How do you grip a surface that mixes exposed aromatic rings with long, positively charged side chains? Rings generally favor nonpolar company, while arginine and lysine offer both a charged tip and a greasy stem. That is the problem at this site on a PadR N-terminal domain-containing transcription regulator from a Candidatus Bathyarchaeota archaeon, where tyrosine-rich helices lie beside basic strands.

Target sequence: MYFNIIKELYKDDLLKIKMMKMSEMEEELVRGVIRNLSRLIILWILRQESRSGYNVLKEMQRLTEQKFHPGIVYPLLYELEDETFISGEWVRKNKRRIKRYTITEKGKELLNRLHRLFEFPMKEILHDFLSNKNS

The starting minibinder, 75 residues long: MTLKEQVYEFLESLYEKYFGEGNEFYRGMMSEKQIKEFFLGEVEEGFPDIVAQGNYELLEKAFEEAFEELMEAVS

In silico complex, binder last:
């Protein structure tokens, strides 16, 4: 009985591991970096101005020149709100309610810490990446 | 075609675009509430003349009805 339960719990994990290829592992790494950079970008956008979730997504696309699926952005907004880096407020606009996100002081402090990280030690690493043309 | 019917057809195209073939896994990443928030933004951009005329209340009502019907149809 316990062995059957264990087999069921691990079945998808084992299949996922065995079916992963090197290109799939690279895609997962890149996707993870994009998710973390997306959190940074969301906080930066909201530091400039409070915005709806829709407008955050549009601004992300404008700034990065990348298409973002709402299924990536909206869960990140909810995560940031749940951890109180941003707050959502329903405001009235012409008889309808619009949820508007605002960066909190906790969110601003996180941005300040990330800024310091990019100055040291990440500044040299990023400079090398941006200057490296894959010579 | 009524405004609600126009909005419904637009929402069908959005649902296919964002959750159709090749994108099915994104459906599980969003709640119905999150989809509704995103689709309302798309509708407001997709019907700019109605919004510019100050008739967004009419557009919103059409959207609420059309979105409810869409979610029943795809559930």

Nothing here is measured; all structures and binding effects are computational predictions. Each variant is built on and compared with the parent, the best design so far.

The first mutation is binder Glu44 to Tyr, in helix 3, replacing a salt bridge to target Arg96. The modelled interface improves, and this variant becomes the parent. Tyr44 lies against target Arg96 and Arg97 and hydrogen bonds to the Arg97 backbone. A ring resting on arginine and anchored by a hydrogen bond probably offers more than an exposed ion pair.

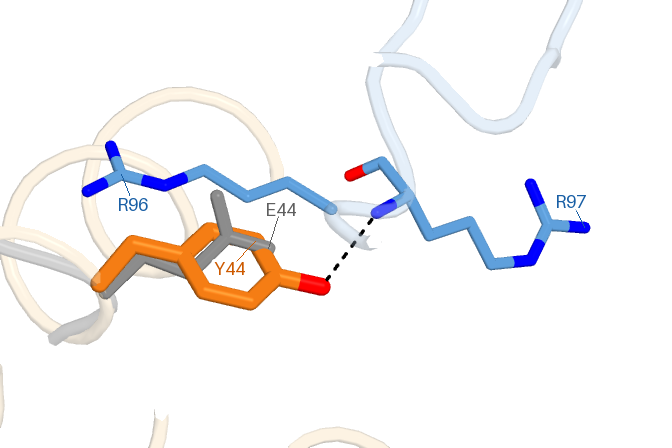
Glu44 to Tyr by Arg96 and Arg97, with the old side chain gray, the new orange and target residues blue. The close-ups each come from a single predicted structure, whose polar contacts are dashed; the text follows the consensus of the predictions, so the two can differ.

Also in helix 3, Gln34 to Ala is paired with Glu37 to Gln. Gln34 touches target Tyr74, Pro75 and Tyr78; Glu37 touches Tyr74, Lys99 and Tyr101 and hydrogen bonds to Tyr78 and Tyr101. The pair underperforms in silico. Ala34 misses Pro75 and Gln37 loses Tyr101, so either lost coverage or lost charge could be responsible.

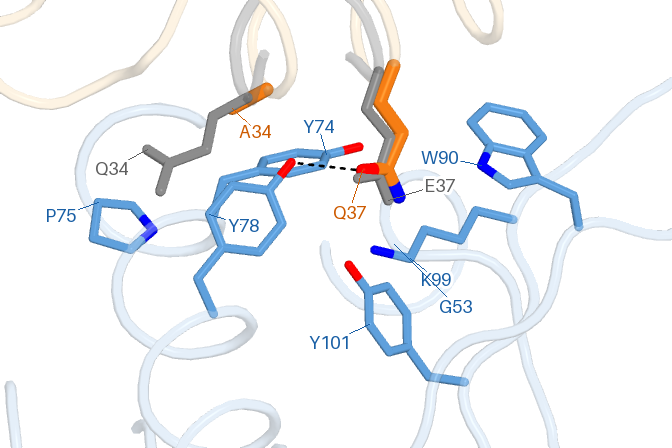
Gln34 to Ala and Glu37 to Gln among Tyr74, Pro75, Tyr78, Lys99 and Tyr101.

Lys33 to Ala shortens a helix 3 side chain resting on target Tyr78. The modelled interface is about as good as before, and the parent stays. Alanine only grazes the ring, suggesting that lysine contributes little there.

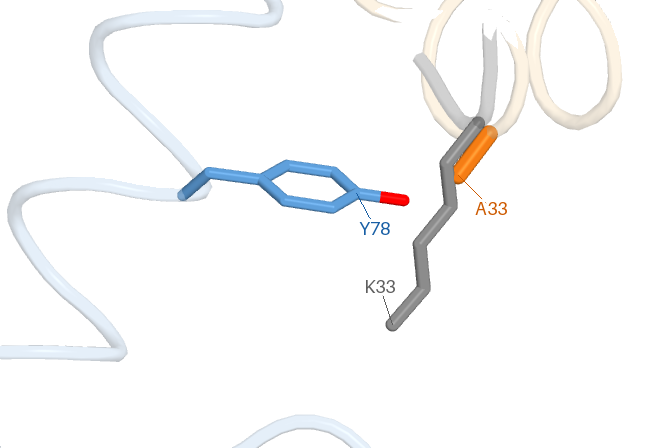
Lys33 to Ala beside Tyr78.

Next come Tyr26 to Gly and Tyr44 to Trp. Tyr26, in helix 2, contacts target His69 and Ile72 and hydrogen bonds to Asp13, while Tyr44 sits on Arg96 and Arg97. In silico it is roughly a tie, so neither is kept. Gly26 has no lasting contact, whereas Trp44 retains Arg96 and the Arg97 backbone bond. The mutations might offset each other, but neither is tested alone.

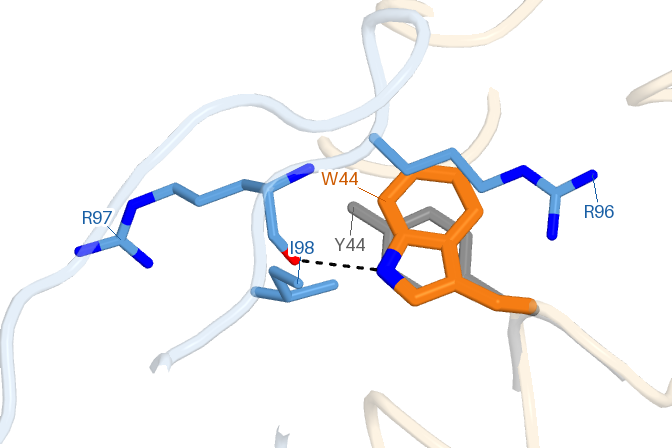
Tyr44 to Trp near Arg96, Arg97 and Ile98.

Tyr26 to Ser, by itself, removes the same ring from target Asp13, His69 and Ile72. The modelled interface deteriorates sharply. Serine reaches only His69. Lost ring contacts are a tempting explanation, but glycine is tolerated alongside Trp44, and the contacts do not account for that difference.

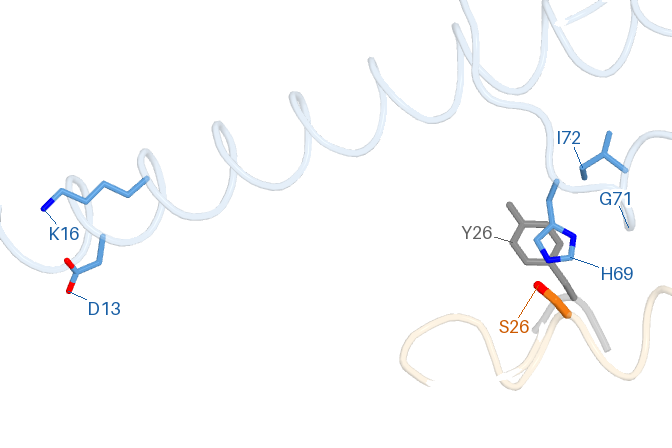
Tyr26 to Ser near Asp13, His69 and Ile72.

Phe19 to Tyr alters a helix 1 contact with target His69, and Glu60 to Asp shortens helix 5's salt-bridge partner for target Arg92. This variant underperforms badly in silico. Both contacts survive, although binder Lys33 slips off Tyr78 and Gln34 off Pro75. A subtle change in fit is possible, but the cause is unclear.

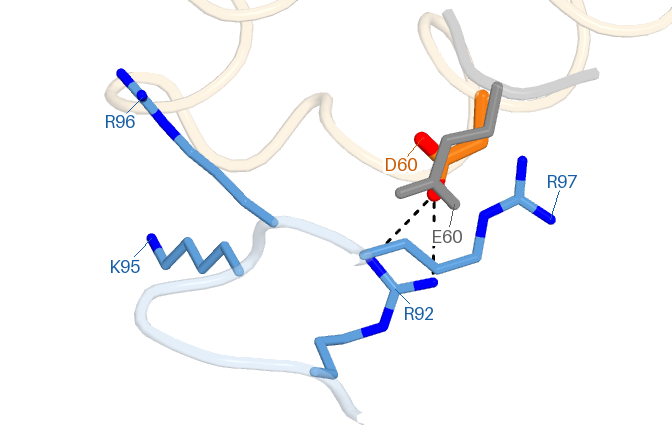
Glu60 to Asp near Arg92, Arg96 and Arg97.

Phe19 to Met trades the ring against target His69 for a flexible chain, and the modelled interface deteriorates. Methionine scarcely reaches the histidine, which may prefer a flat, nonpolar partner.

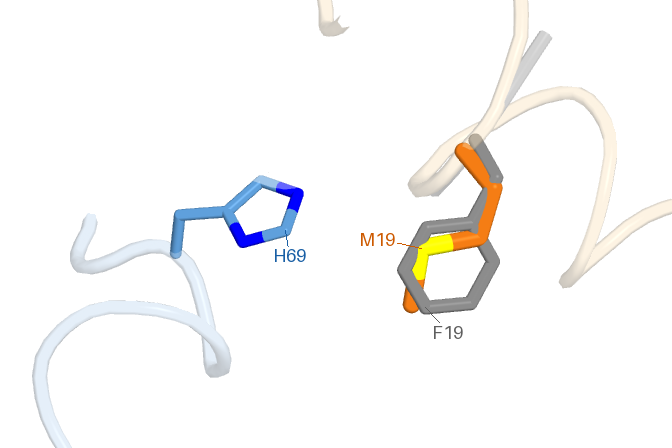
Phe19 to Met beside His69.

Tyr18 to His accompanies Glu37 to Gln. Tyr18, in helix 1, touches target His69 and Pro70 and makes a backbone hydrogen bond to His69; Glu37 links Tyr78 and Tyr101 beside Lys99. The combination underperforms in silico. His18 keeps the backbone bond and Pro70 but no longer nestles against His69. Gln37 keeps its hydrogen bonds, so the smaller ring or the missing charge could be the cost.

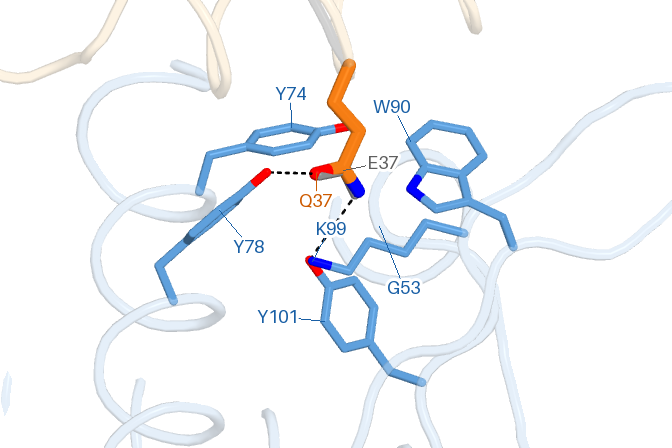
Glu37 to Gln among Tyr74, Tyr78, Trp90, Lys99 and Tyr101.

Met29 to Leu changes a helix 2 residue that only brushes target Gly71 and Pro75, while Glu60 to Val removes the acid paired with Arg92. Here the modelled interface deteriorates. Leu29 settles against Gly71, but Val60 makes no lasting contact. Binder Glu57 picks up Arg92, apparently without making up for other losses, including the salt bridge from binder Glu45 to target Arg96.

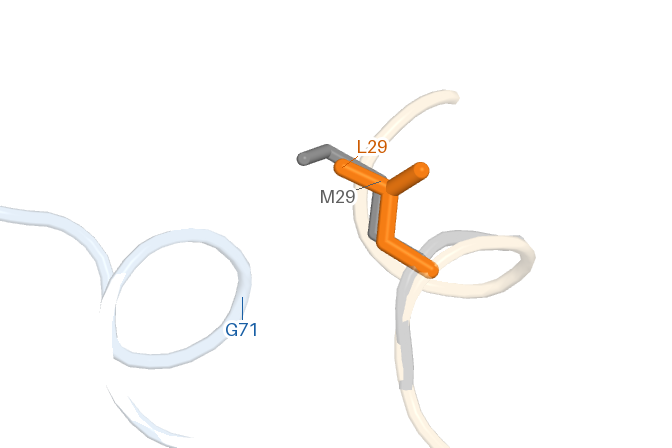
Met29 to Leu beside Gly71.

Asn23 to Asp changes a loop residue hydrogen bonded to target Lys16, and comes with Glu37 to Gln at the tyrosine cluster. The result underperforms the parent in silico. Asp23 fails to hold Lys16 despite its complementary charge, and Gln37 loses Lys99 and the Tyr78 hydrogen bond. Gln37 recurs in weaker predictions, which suggests the carboxylate matters, though it is never tested alone.

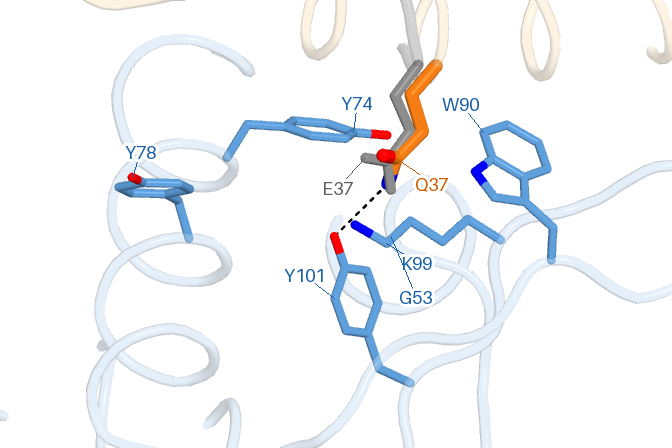
Glu37 to Gln near Tyr74, Tyr78, Lys99 and Tyr101.

Lys33 to Val and Gln34 to Ile replace the neighbors covering target Tyr78 and, for Gln34, Tyr74 and Pro75 too. A large deterioration of the modelled interface follows. The binder shifts: Val33 loses contact, Ile34 misses Pro75, and Glu37 gives up Tyr74 and its Tyr101 hydrogen bond. Side chains that branch close to the backbone may fit this stretch of helix poorly.

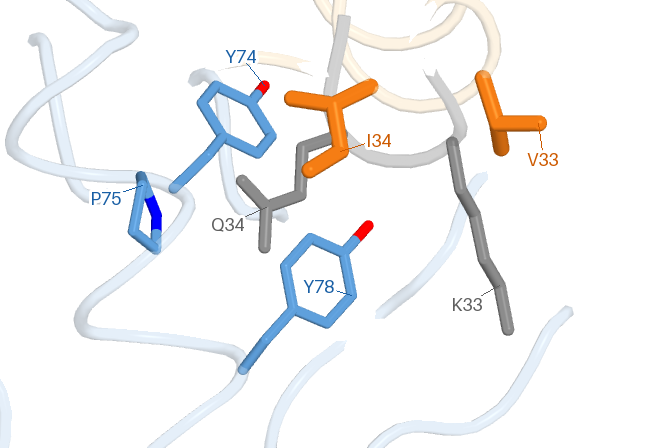
Lys33 to Val and Gln34 to Ile facing Tyr74, Pro75 and Tyr78.

Lys33 to Glu and Gln34 to Met change those same residues over target Tyr74, Pro75 and Tyr78. This variant outperforms the parent in silico and replaces it. Both positions keep their partners, and binder Tyr26 and Met29 close onto target Gly71. Methionine plausibly gives the rings a flexible, less polar cover, and glutamate may suit the basic surroundings, but their contributions cannot be separated.

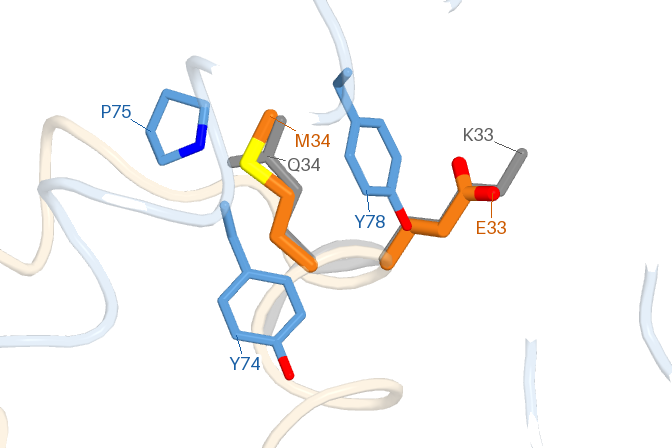
Lys33 to Glu and Gln34 to Met facing Tyr74, Pro75 and Tyr78.

On this parent, Phe19 to Ile and Glu33 to Thr alter the contacts with target His69 and Tyr78, respectively. The modelled interface deteriorates. Thr33 still touches Tyr78, but Ile19 leaves His69. That echoes the methionine result at position 19, although threonine may share the blame.

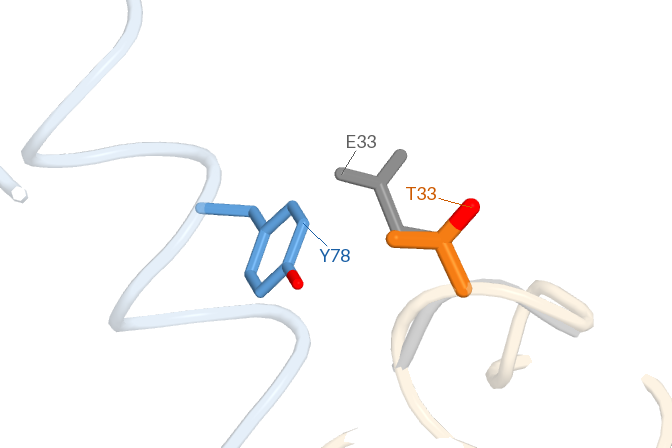
Glu33 to Thr beside Tyr78.

Tyr26 to Leu is combined with Met30 to Val. Tyr26 now spans target His69, Gly71 and Ile72, and Met30, in a loop, covers Pro70, Gly71 and Tyr74. In silico, the variant underperforms by a wide margin. Leu26 retains only His69, while Val30 touches Gly71 and Pro75 but abandons Pro70 and Tyr74. Together, the smaller side chains probably leave this patch poorly filled.

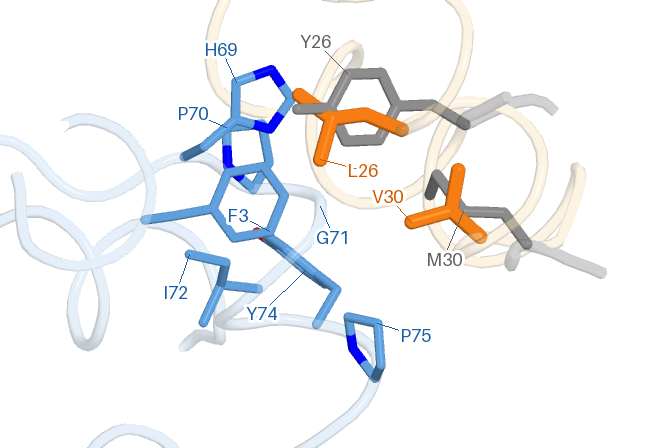
Tyr26 to Leu and Met30 to Val around His69, Pro70, Gly71, Ile72, Tyr74 and Pro75.

Glu33 to Ala trims the contact with target Tyr78, and Tyr44 to Phe removes the hydroxyl from the ring on Arg96. The modelled interface deteriorates with this pair. Ala33 hardly reaches Tyr78; Phe44 stays on Arg96 but loses the Arg97 backbone bond. Both tyrosine and tryptophan make that bond, so a donor may matter, though the loss of Glu33 could count too.

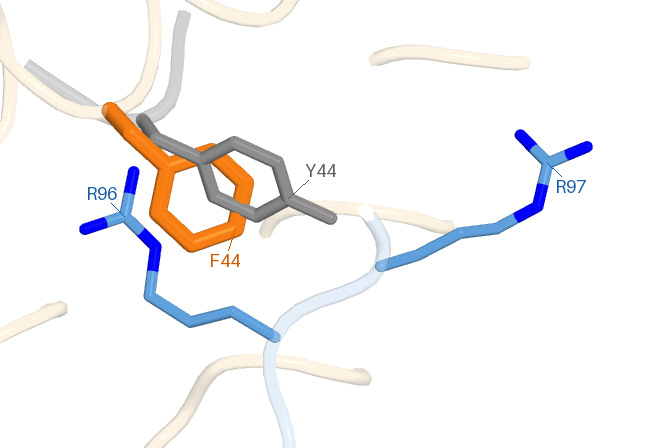
Tyr44 to Phe by Arg96 and Arg97.

In helix 5, Glu60 to Asp comes with Glu64 to Arg. Glu60 pairs with target Arg92 and hydrogen bonds to the Arg97 backbone, while Glu64 only skims Arg97. The variant underperforms in silico. Asp60 keeps the salt bridge but loses the backbone bond, and Arg64 finds no steady partner. Shorter reach and added positive charge beside basic strands are both plausible costs.

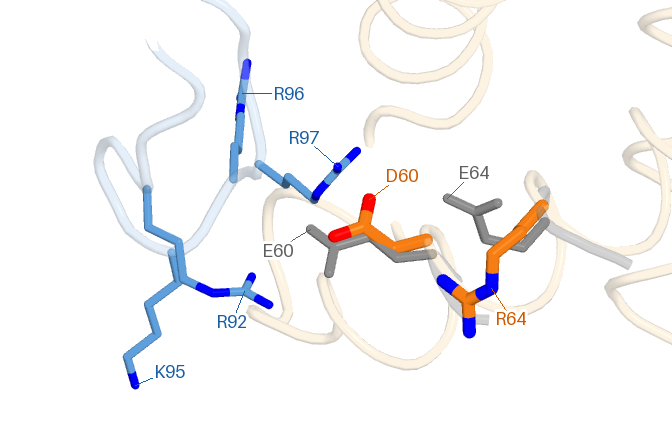
Glu60 to Asp and Glu64 to Arg near Arg92, Arg96 and Arg97.

The best design overall therefore carries Lys33 to Glu, Gln34 to Met and Glu44 to Tyr. It far outperforms the starting design in silico, and its interface is predicted with confidence.

Final sequence: MTLKEQVYEFLESLYEKYFGEGNEFYRGMMSEEMIKEFFLGEVYEGFPDIVAQGNYELLEKAFEEAFEELMEAVS

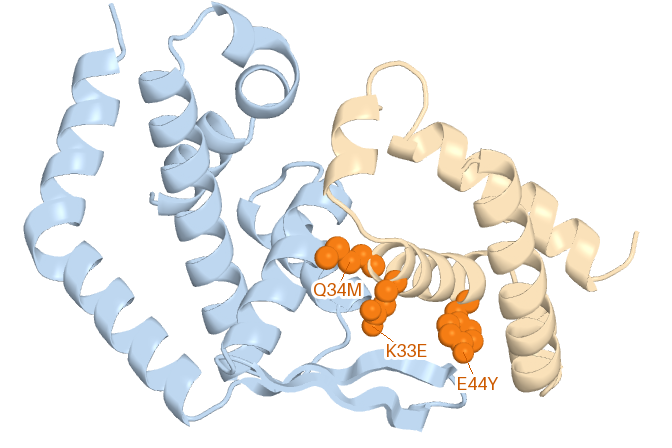
The final complex, with the target pale blue, the binder pale orange and mutated side chains as orange spheres.

So what does this target want? Around its His69, Pro70 and Gly71, the predictions favor phenylalanine at binder position 19 and, less conclusively, Tyr18, Tyr26 and Met30. Over target Tyr74, Pro75 and Tyr78, they favor the long, flexible pair Glu33 and Met34, with Glu37 hydrogen bonding to Tyr78 and Tyr101. Binder Phe38, never varied, bridges target Tyr54, Pro70 and Tyr74. On the basic strands, they favor an aromatic hydrogen-bond donor at binder position 44, against target Arg96, and a full-length glutamate at 60, reaching Arg92.

The predictions argue against serine at binder position 26 and against giving up the ring at 19. On evidence from paired mutations only, they also discourage beta-branched residues at 30, 33 and 34, neutralizing Glu37, and shortening or removing the acid at 60.